Side-chain edits to a minibinder against a DUF402 domain-containing protein

The target is a DUF402 domain-containing protein from Bacillales.

Target sequence: MIKLQALKYPDILHYEWEGECLERTDDGMLVWCKPGRKLVHHTKNKVYVMDRPSLEYFSFTEWFTAAMQIENGQIASYYCNVAMPATVHGNVVRFVDLDLDLVKKAESDWQVVDEDEFRDNSVTYQYPEELIHQAVSSLDSLRLKIANGEFPFDETLLRKYVEVVSQSNGNE

Starting binder sequence: NRRRRLRAELARLIERFRRFLEIYQRKLRRAPDEESRRETLEQFFRFAERFFANFARVFAELNQ

Computed backbone of the complex, before any changes:
Amino acid sequence: MIKLQALKYPDILHYEWEGECLERTDDGMLVWCKPGRKLVHHTKNKVYVMDRPSLEYFSFTEWFTAAMQIENGQIASYYCNVAMPATVHGNVVRFVDLDLDLVKKAESDWQVVDEDEFRDNSVTYQYPEELIHQAVSSLDSLRLKIANGEFPFDETLLRKYVEVVSQSNGNE
Amino acid sequence: NRRRRLRAELARLIERFRRFLEIYQRKLRRAPDEESRRETLEQFFRFAERFFANFARVFAELNQ
Repeated sequence: MIKLQALKYPDILHYEWEGECLERTDDGMLVWCKPGRKLVHHTKNKVYVMDRPSLEYFSFTEWFTAAMQIENGQIASYYCNVAMPATVHGNVVRFVDLDLDLVKKAESDWQVVDEDEFRDNSVTYQYPEELIHQAVSSLDSLRLKIANGEFPFDETLLRKYVEVVSQSNGNE
Repeated sequence: NRRRRLRAELARLIERFRRFLEIYQRKLRRAPDEESRRETLEQFFRFAERFFANFARVFAELNQ
């Protein structure tokens, strides 16, 4: 069982949830997040129940995460954060969310979202100028990775773990 | 020179605080519930704490 923590810069615990580590390499971790898992919103002291399974990739070397919502054994949507590379502390994976997101729903094109939030948060959380530049550069790099069909957007992970994602029945 | 750089840094800190206050006021106006208002207030205290730490540091350097 892996605990996942999304932080606001520099280290403010914002969201927390859990999943099963399917694979860990030097480059990243793949986590299977089951239906019925709790999402803790620490800054509002609220708990949500997430009822859709998600295959989630956390890069240790690049500035993104990729969450792949699974329906009927297929990727129904992508939600990718621009984030500082994730770090591992025991059974905890942490990443600093930098607000900029790339999202794709089944029949839509990829869209950048939350640019206004990035602007506000750069002031609210006092991002250094070099962090702002890195976040914007990383968004551009993520766009290219998606456009070129690079891992994990080539569906290699879905094919590798087809039995896991096809059993998304939520029996915990 | 050193004094000019430090005064410029103070001006930037003050401008950042002014921009933050605009964001803070907007978030309070748009807060949909008490939890969101509490979250926004915590953001204010975190910002203020960091701002005054930075202000005090630069102010101390100017008086050396």

All structures here are computer models, and every effect on binding is predicted from their interfaces rather than measured.

The first design makes the edit Glu39Tyr in the binder's second helix, where the glutamate hydrogen-bonds to target Thr43 and packs against target Thr43 and Lys44. It ranks far lower than the starting design, which remains the incumbent. No reliable pose emerges. A bulky, neutral ring may be a poor substitute for a carboxylate beside this polar, lysine-bearing loop.

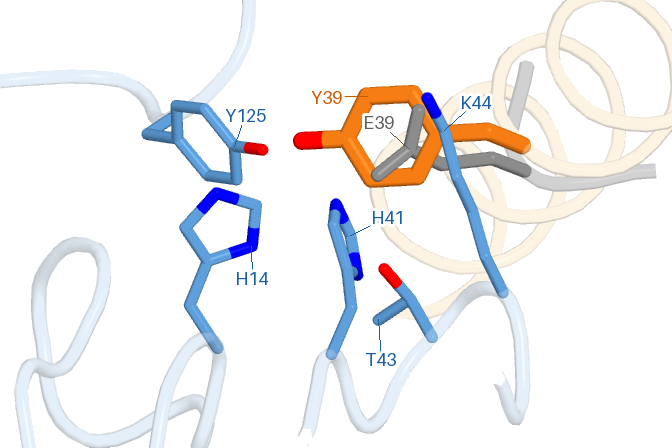
Glu39Tyr near target Thr43 and Lys44, with the old side chain in gray, the new one in orange and target residues in blue. Only one of the repeated predictions is pictured each time, with dashes for its possible hydrogen bonds; the text goes by what most predictions agree on, which may be fewer bonds.

The next design combines Lys27Arg, Asp33Ile and Glu39Arg. Binder Lys27 grazes target Asn121 and Thr124, Asp33 in the binder's loop forms a salt bridge with target Lys46, and Glu39 holds target Thr43. Predicted affinity decreases sharply, and the binder cannot be placed with confidence. Losing acidic side chains opposite target lysines is a plausible cause, though the edits are not separated.

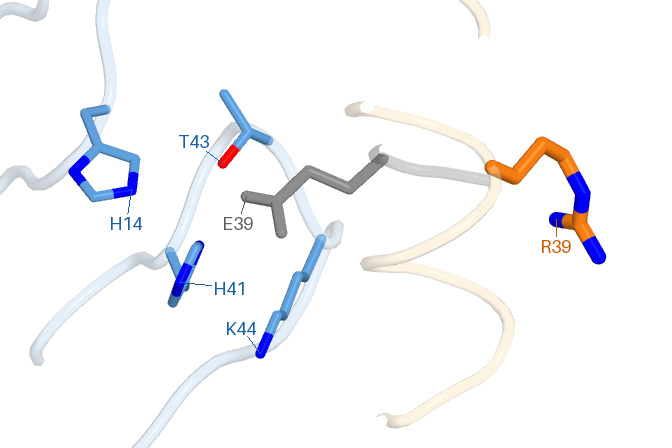
Glu39Arg, laid onto the incumbent's pose, near target Thr43 and Lys44.

Glu39Asp keeps the charge but shortens the side chain that reaches target Thr43 and Lys44. This design ranks far lower and has no dependable pose. In the starting arrangement, reach may matter as well as charge.

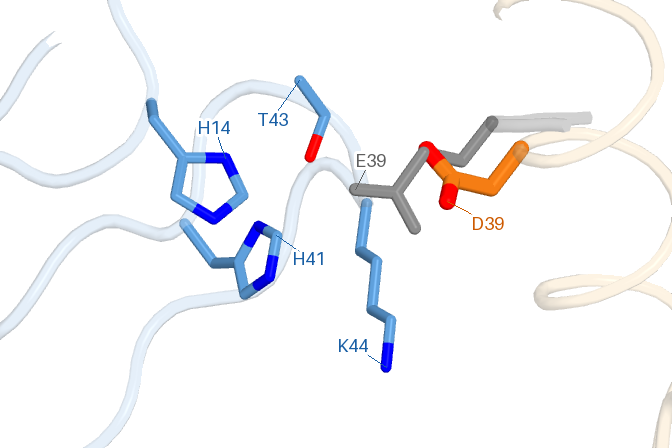
Glu39Asp near target His14, His41, Thr43 and Lys44.

Glu39Asp is then paired with Phe51Trp, at a second-helix position that only brushes target Gln126. The pair ranks lower than the incumbent. The drop is smaller than with Glu39Asp alone, so tryptophan may offset some of it, but the pose is too uncertain to show how.

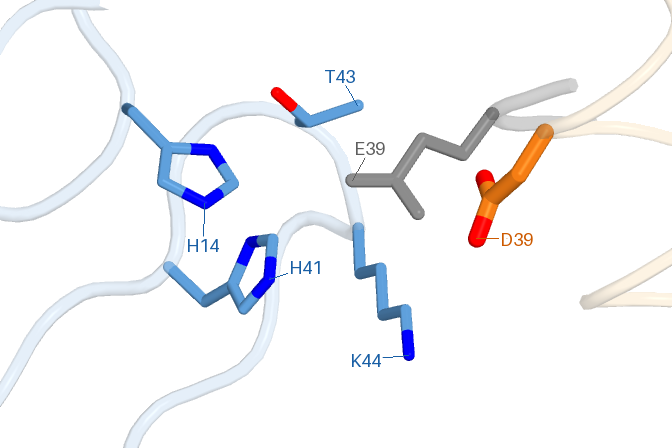
Glu39Asp beside target Thr43 and Lys44.

Another design joins Glu39Asp to Phe47Ile. Binder Phe47, in the second helix, packs against target Thr124 and Gln126 and makes a backbone hydrogen bond with the latter. The ranking is about level, and the incumbent stays. Ile47 lies against target Thr124 and Tyr125, while binder Phe51 and Asn54 engage target Gln126. Binder Asp39 has no lasting contact, Glu35 leaves target Lys44 and Lys46, and Gln43 leaves target Thr124. The smaller residue at 47 appears to allow a fit that depends less on Glu39.

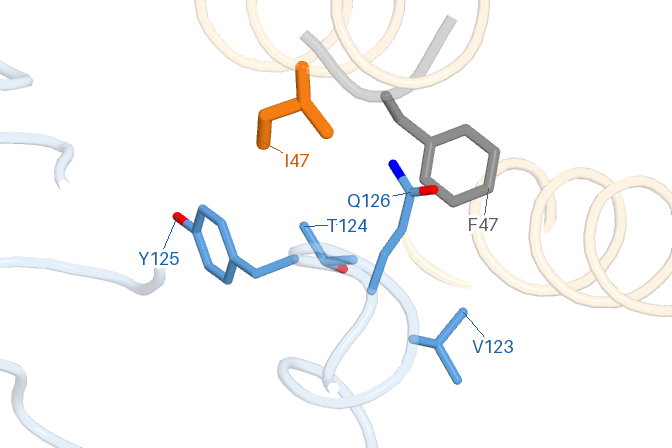
Phe47Ile among target Val123, Thr124, Tyr125 and Gln126.

Glu39Arg, Phe47Gln and Arg50Lys together alter the binder's contacts with target Thr43, Thr124 and Gln126, along with the hydrogen bond from Arg50 to the backbone of target Tyr125. The design ranks far lower, without a credible pose. Charge reversal at 39, lost hydrophobic surface at 47 and the missing guanidinium group at 50 could each contribute.

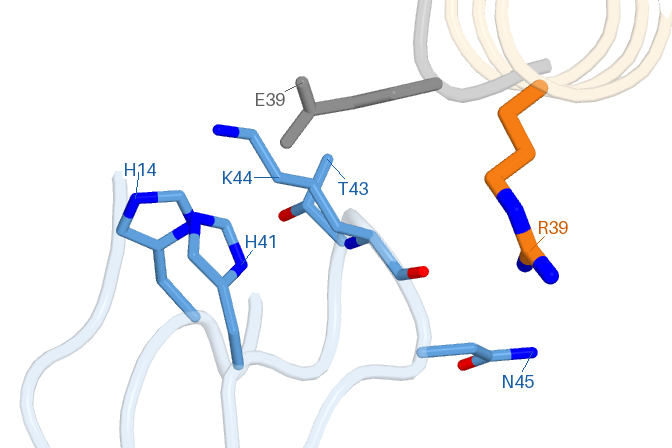
Glu39Arg near target Thr43, Lys44 and Asn45.

The following design carries Arg26Ser, Lys27Met and Arg50Tyr. In the binder's first helix, Arg26 forms a salt bridge with target Asp120 and Lys27 skims target Asn121 and Thr124, while Arg50 meets target Tyr125 and Gln126. A large decrease in predicted affinity results, and the model settles on no clear pose. Serine cannot supply the salt bridge, one possible cause among several.

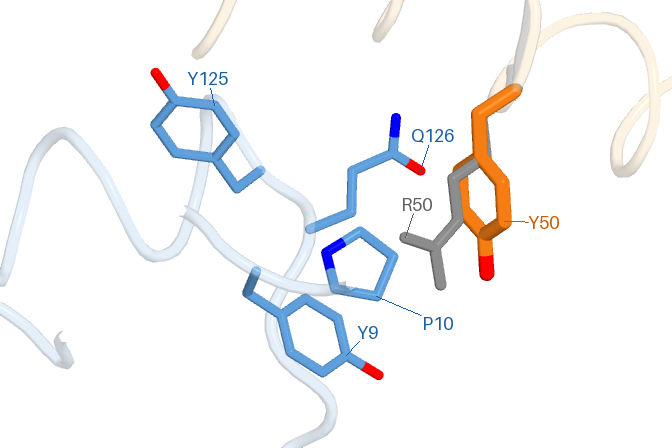
Arg50Tyr, laid onto the incumbent's pose, near target Pro10, Tyr125 and Gln126.

Arg18Pro, Phe51Trp and Asn54Thr come next. Binder Arg18 has no regular target partner, and Phe51 and Asn54 only graze target Gln126. This design ranks higher and becomes the incumbent. The pose shifts: Trp51 packs against target Val123 and Gln126 and hydrogen-bonds to the backbone of target Thr124, and Thr54 hydrogen-bonds to target Gln126. Binder Arg16 trades target Gln126 for a salt bridge with target Glu129, Phe47 gains target Tyr125, and Glu35 releases the target lysines. Tryptophan's broad ring and NH donor plausibly suit this partly polar surface, but no edit can be credited alone. Pro18 makes no steady contact, and proline usually strains a helix.

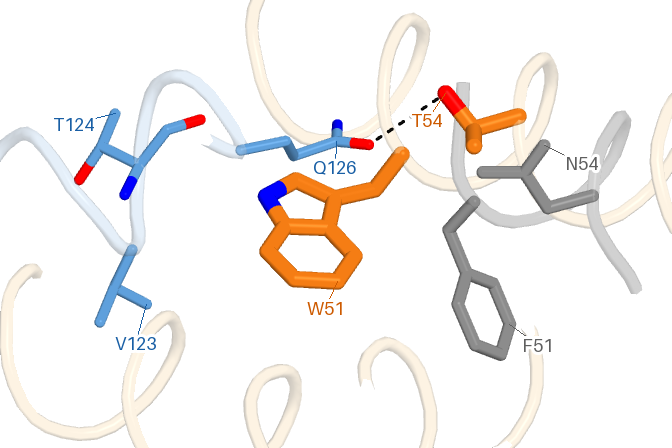
Phe51Trp and Asn54Thr beside target Val123, Thr124 and Gln126.

On this incumbent, a design introduces Arg16Gln, Gln43Ala and Arg50Met. Binder Arg16 bonds to target Glu129 and the backbone of target Tyr127, Gln43 lightly touches target Thr43, and Arg50 rests on target Ile12. It ranks far lower and yields no trustworthy pose. Removing positive charge near acidic target residues may be responsible, although the individual effects are unknown.

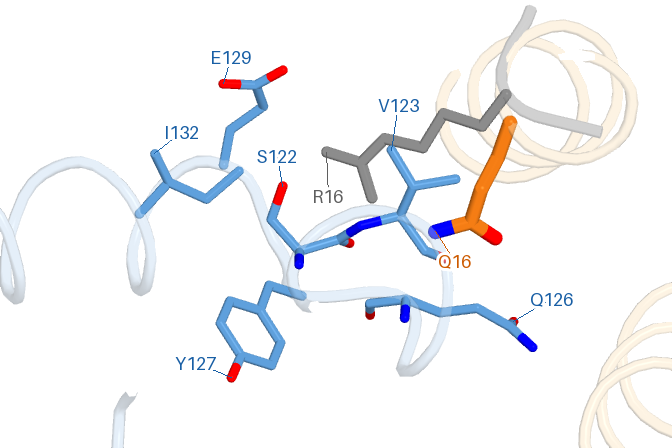
Arg16Gln, laid onto the incumbent's pose, near target Gln126, Tyr127 and Glu129.

Arg19Gln changes a first-helix residue that packs against target Val123. Predicted affinity increases, and the edit is carried forward. Gln19 keeps the same packing, so the contacts do not explain the gain. A neutral side chain may sit more comfortably near target Arg119.

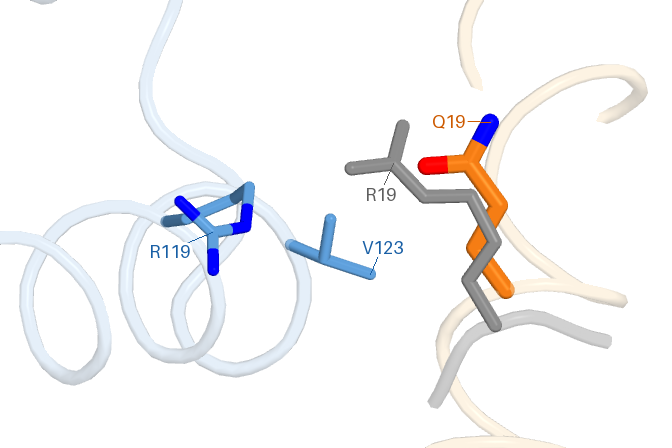
Arg19Gln near target Arg119 and Val123.

Trp51Thr replaces the binder ring that covers target Val123 and Gln126. The design ranks far lower, and its pose becomes uncertain. This single edit suggests that the large aromatic side chain anchors the current arrangement, over a surface that threonine is too small to span.

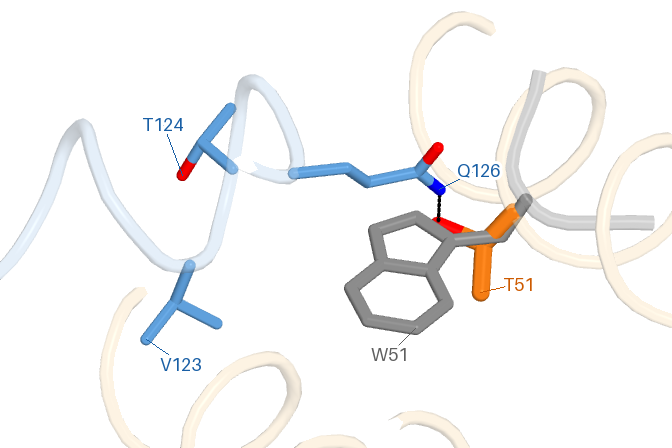
Trp51Thr opposite target Val123, Thr124 and Gln126.

Leu13Phe, Ile23Val and Tyr24Arg all fall in the binder's first helix. Ile23 packs against target Asp120 and Val123, while Leu13 and Tyr24 make glancing contact with target Gln126 and Thr124, respectively. Predicted affinity decreases steeply. Phe13 now packs on target Gln126 and Arg24 hydrogen-bonds to target Thr124, but Val23 no longer reaches target Val123 and binder Phe20 loses target Thr124. The lost hydrophobic packing probably outweighs the new contacts.

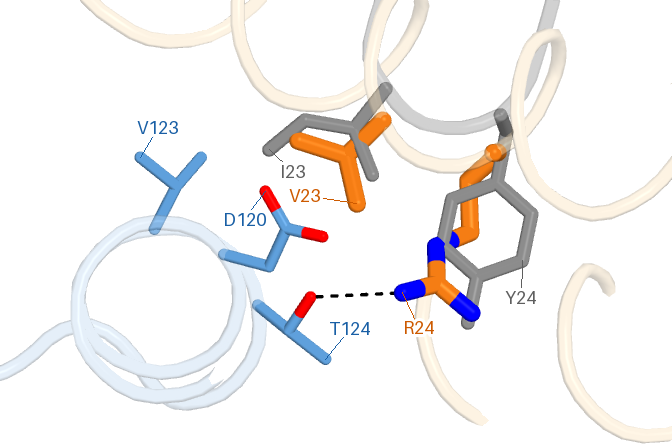
Ile23Val and Tyr24Arg near target Asp120, Val123 and Thr124.

Glu39Asp is tried alone on the present incumbent, in which Glu39 has no consistent target contact. The ranking is essentially unchanged, and the edit is not kept. Asp39 is equally unengaged, suggesting that side-chain length here stops mattering once the binder no longer leans on target Thr43 and Lys44.

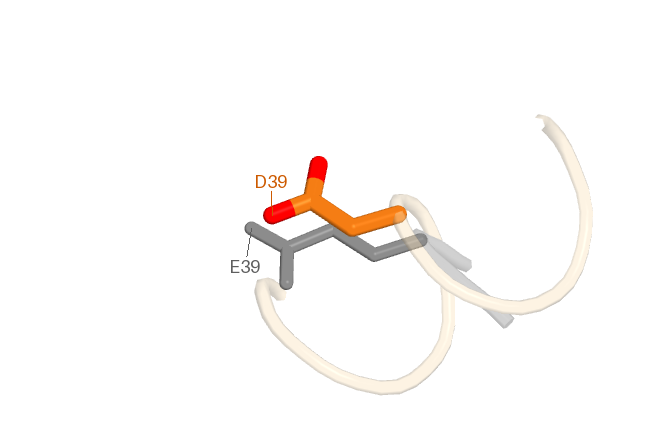
Glu39Asp, with no target residue close enough to be drawn.

Arg7Leu changes a first-helix position with no steady target contact, and the accompanying Phe47Leu changes the residue lying on target Thr124 and Tyr125. The design ranks higher and takes over as the incumbent. Leu7 stays clear of the target, Leu47 preserves the packing, and binder Trp51 regains its hydrogen bond to the backbone of target Thr124. The smaller leucine may let the tryptophan settle, though a contribution from Leu7 cannot be excluded.

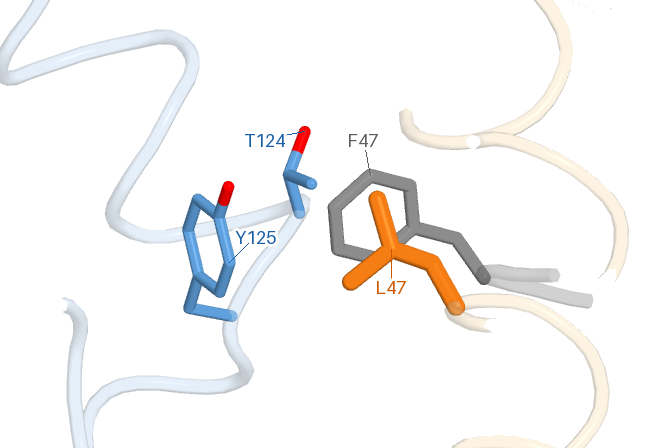
Phe47Leu against target Thr124 and Tyr125.

Gln43Phe and Thr54Arg enlarge residues in the binder's second helix. Gln43 brushes target Thr43 and Tyr125, and Thr54 hydrogen-bonds to target Gln126. The pair ranks far lower. Phe43 packs against target Ile12, Thr43 and Tyr125, and Arg54 keeps the hydrogen bond, but binder Leu47 loses target Thr124 and Gln19 loses target Val123. The added bulk may lever the binder away from the target helix.

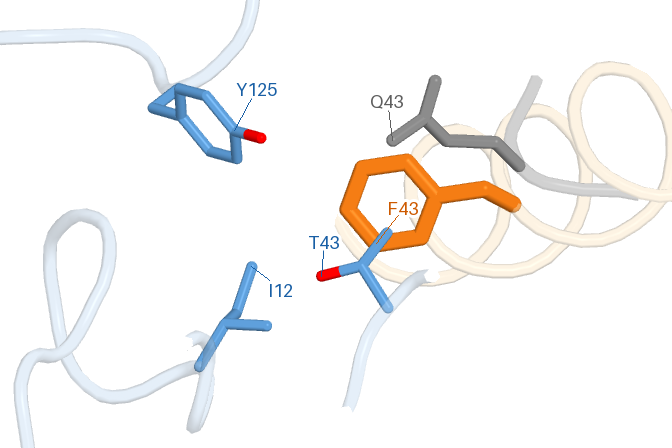
Gln43Phe among target Ile12, Thr43 and Tyr125.

Arg12Lys and Glu39Asp alter binder positions that lack stable target contacts. Predicted affinity holds roughly steady, and neither edit is retained. Lys12 forms a salt bridge with target Glu129 and Asp39 grazes target Lys44, while binder Gln19 slips off target Val123. These changes may cancel, or may each be worth little.

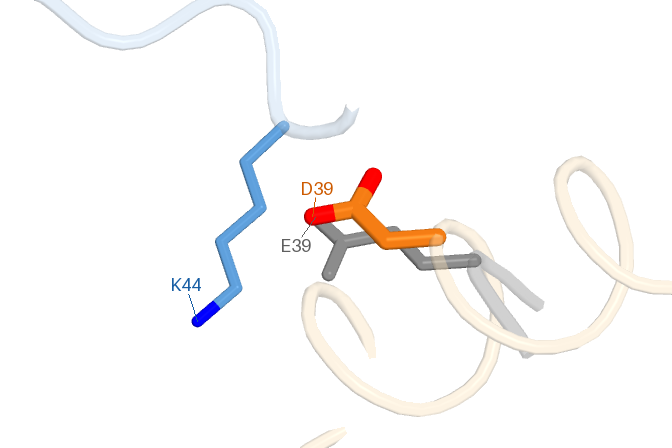
Glu39Asp near target Lys44.

Gln25Ala, in the first helix, is combined with Glu39Asp, and neither original residue regularly meets the target. The design ranks about the same, leaving the incumbent in place. The replacements also make no lasting contact, consistent with both positions lying outside the interface.

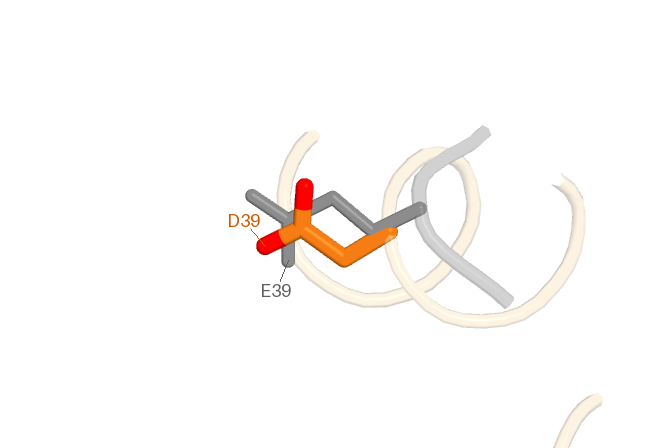
Glu39Asp, shown without target residues because none is close enough.

Arg16Glu reverses the charge of a binder residue that now only skims target Val123. It ranks lower and is dropped. Glu16 makes the same faint contact, so packing does not account for the loss. Repulsion from target Glu129, an earlier partner of Arg16, is a possible reason.

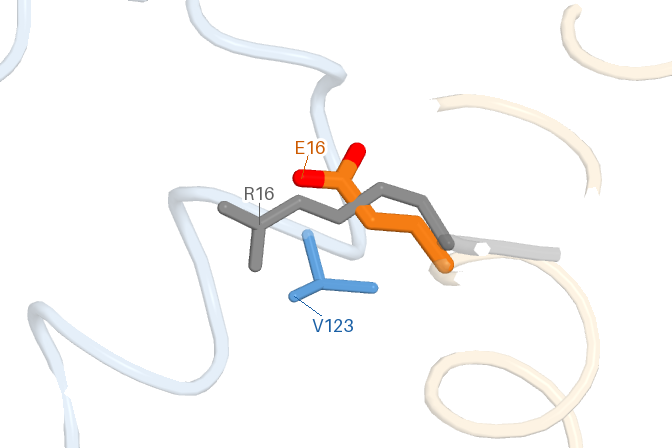
Arg16Glu near target Val123.

The best design overall carries Arg7Leu, Arg18Pro, Arg19Gln, Phe47Leu, Phe51Trp and Asn54Thr. It ranks far higher than the starting design, and its interface is modelled with confidence.

Final binder sequence: NRRRRLLAELARLIERFPQFLEIYQRKLRRAPDEESRRETLEQFFRLAERWFATFARVFAELNQ

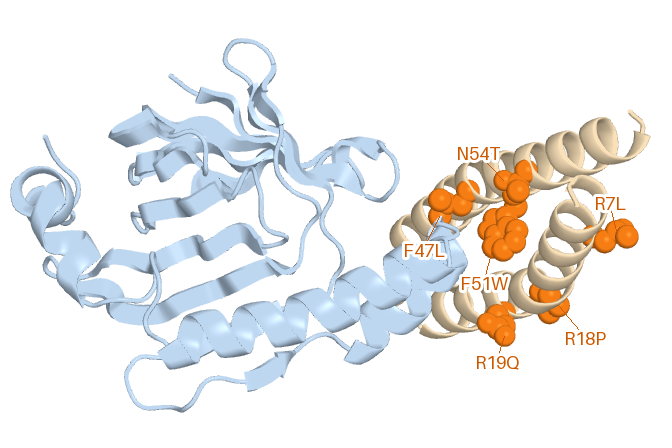
The final complex, with the target in pale blue, the binder in pale orange and side chains that differ from the start as orange spheres.

The predictions favor a binder that packs closely around target Val123, Thr124, Tyr125 and Gln126. Binder position 51 suits tryptophan, which offers both a broad ring and a hydrogen bond to the target backbone. Position 47 suits a medium aliphatic residue such as leucine, with Phe20 and Ile23 supplying hydrophobic packing from the other helix. Around this core, the best design places neutral Gln19 on target Val123 and small, polar Thr54 at target Gln126. Its Arg26 pairs with target Asp120, and its Arg50 pairs with target Asp11 while resting on target Ile12, although neither arginine is tested alone.

The predictions disfavor a small residue at binder position 51 and an acidic one at 16. They also count against combinations that remove the interface arginines, loosen the packing at 20 and 23, or add bulk at 43 and 54. Glu39 is sensitive in the starting pose but tolerates aspartate later. New contacts at the edge do not appear to repay lost packing at the center.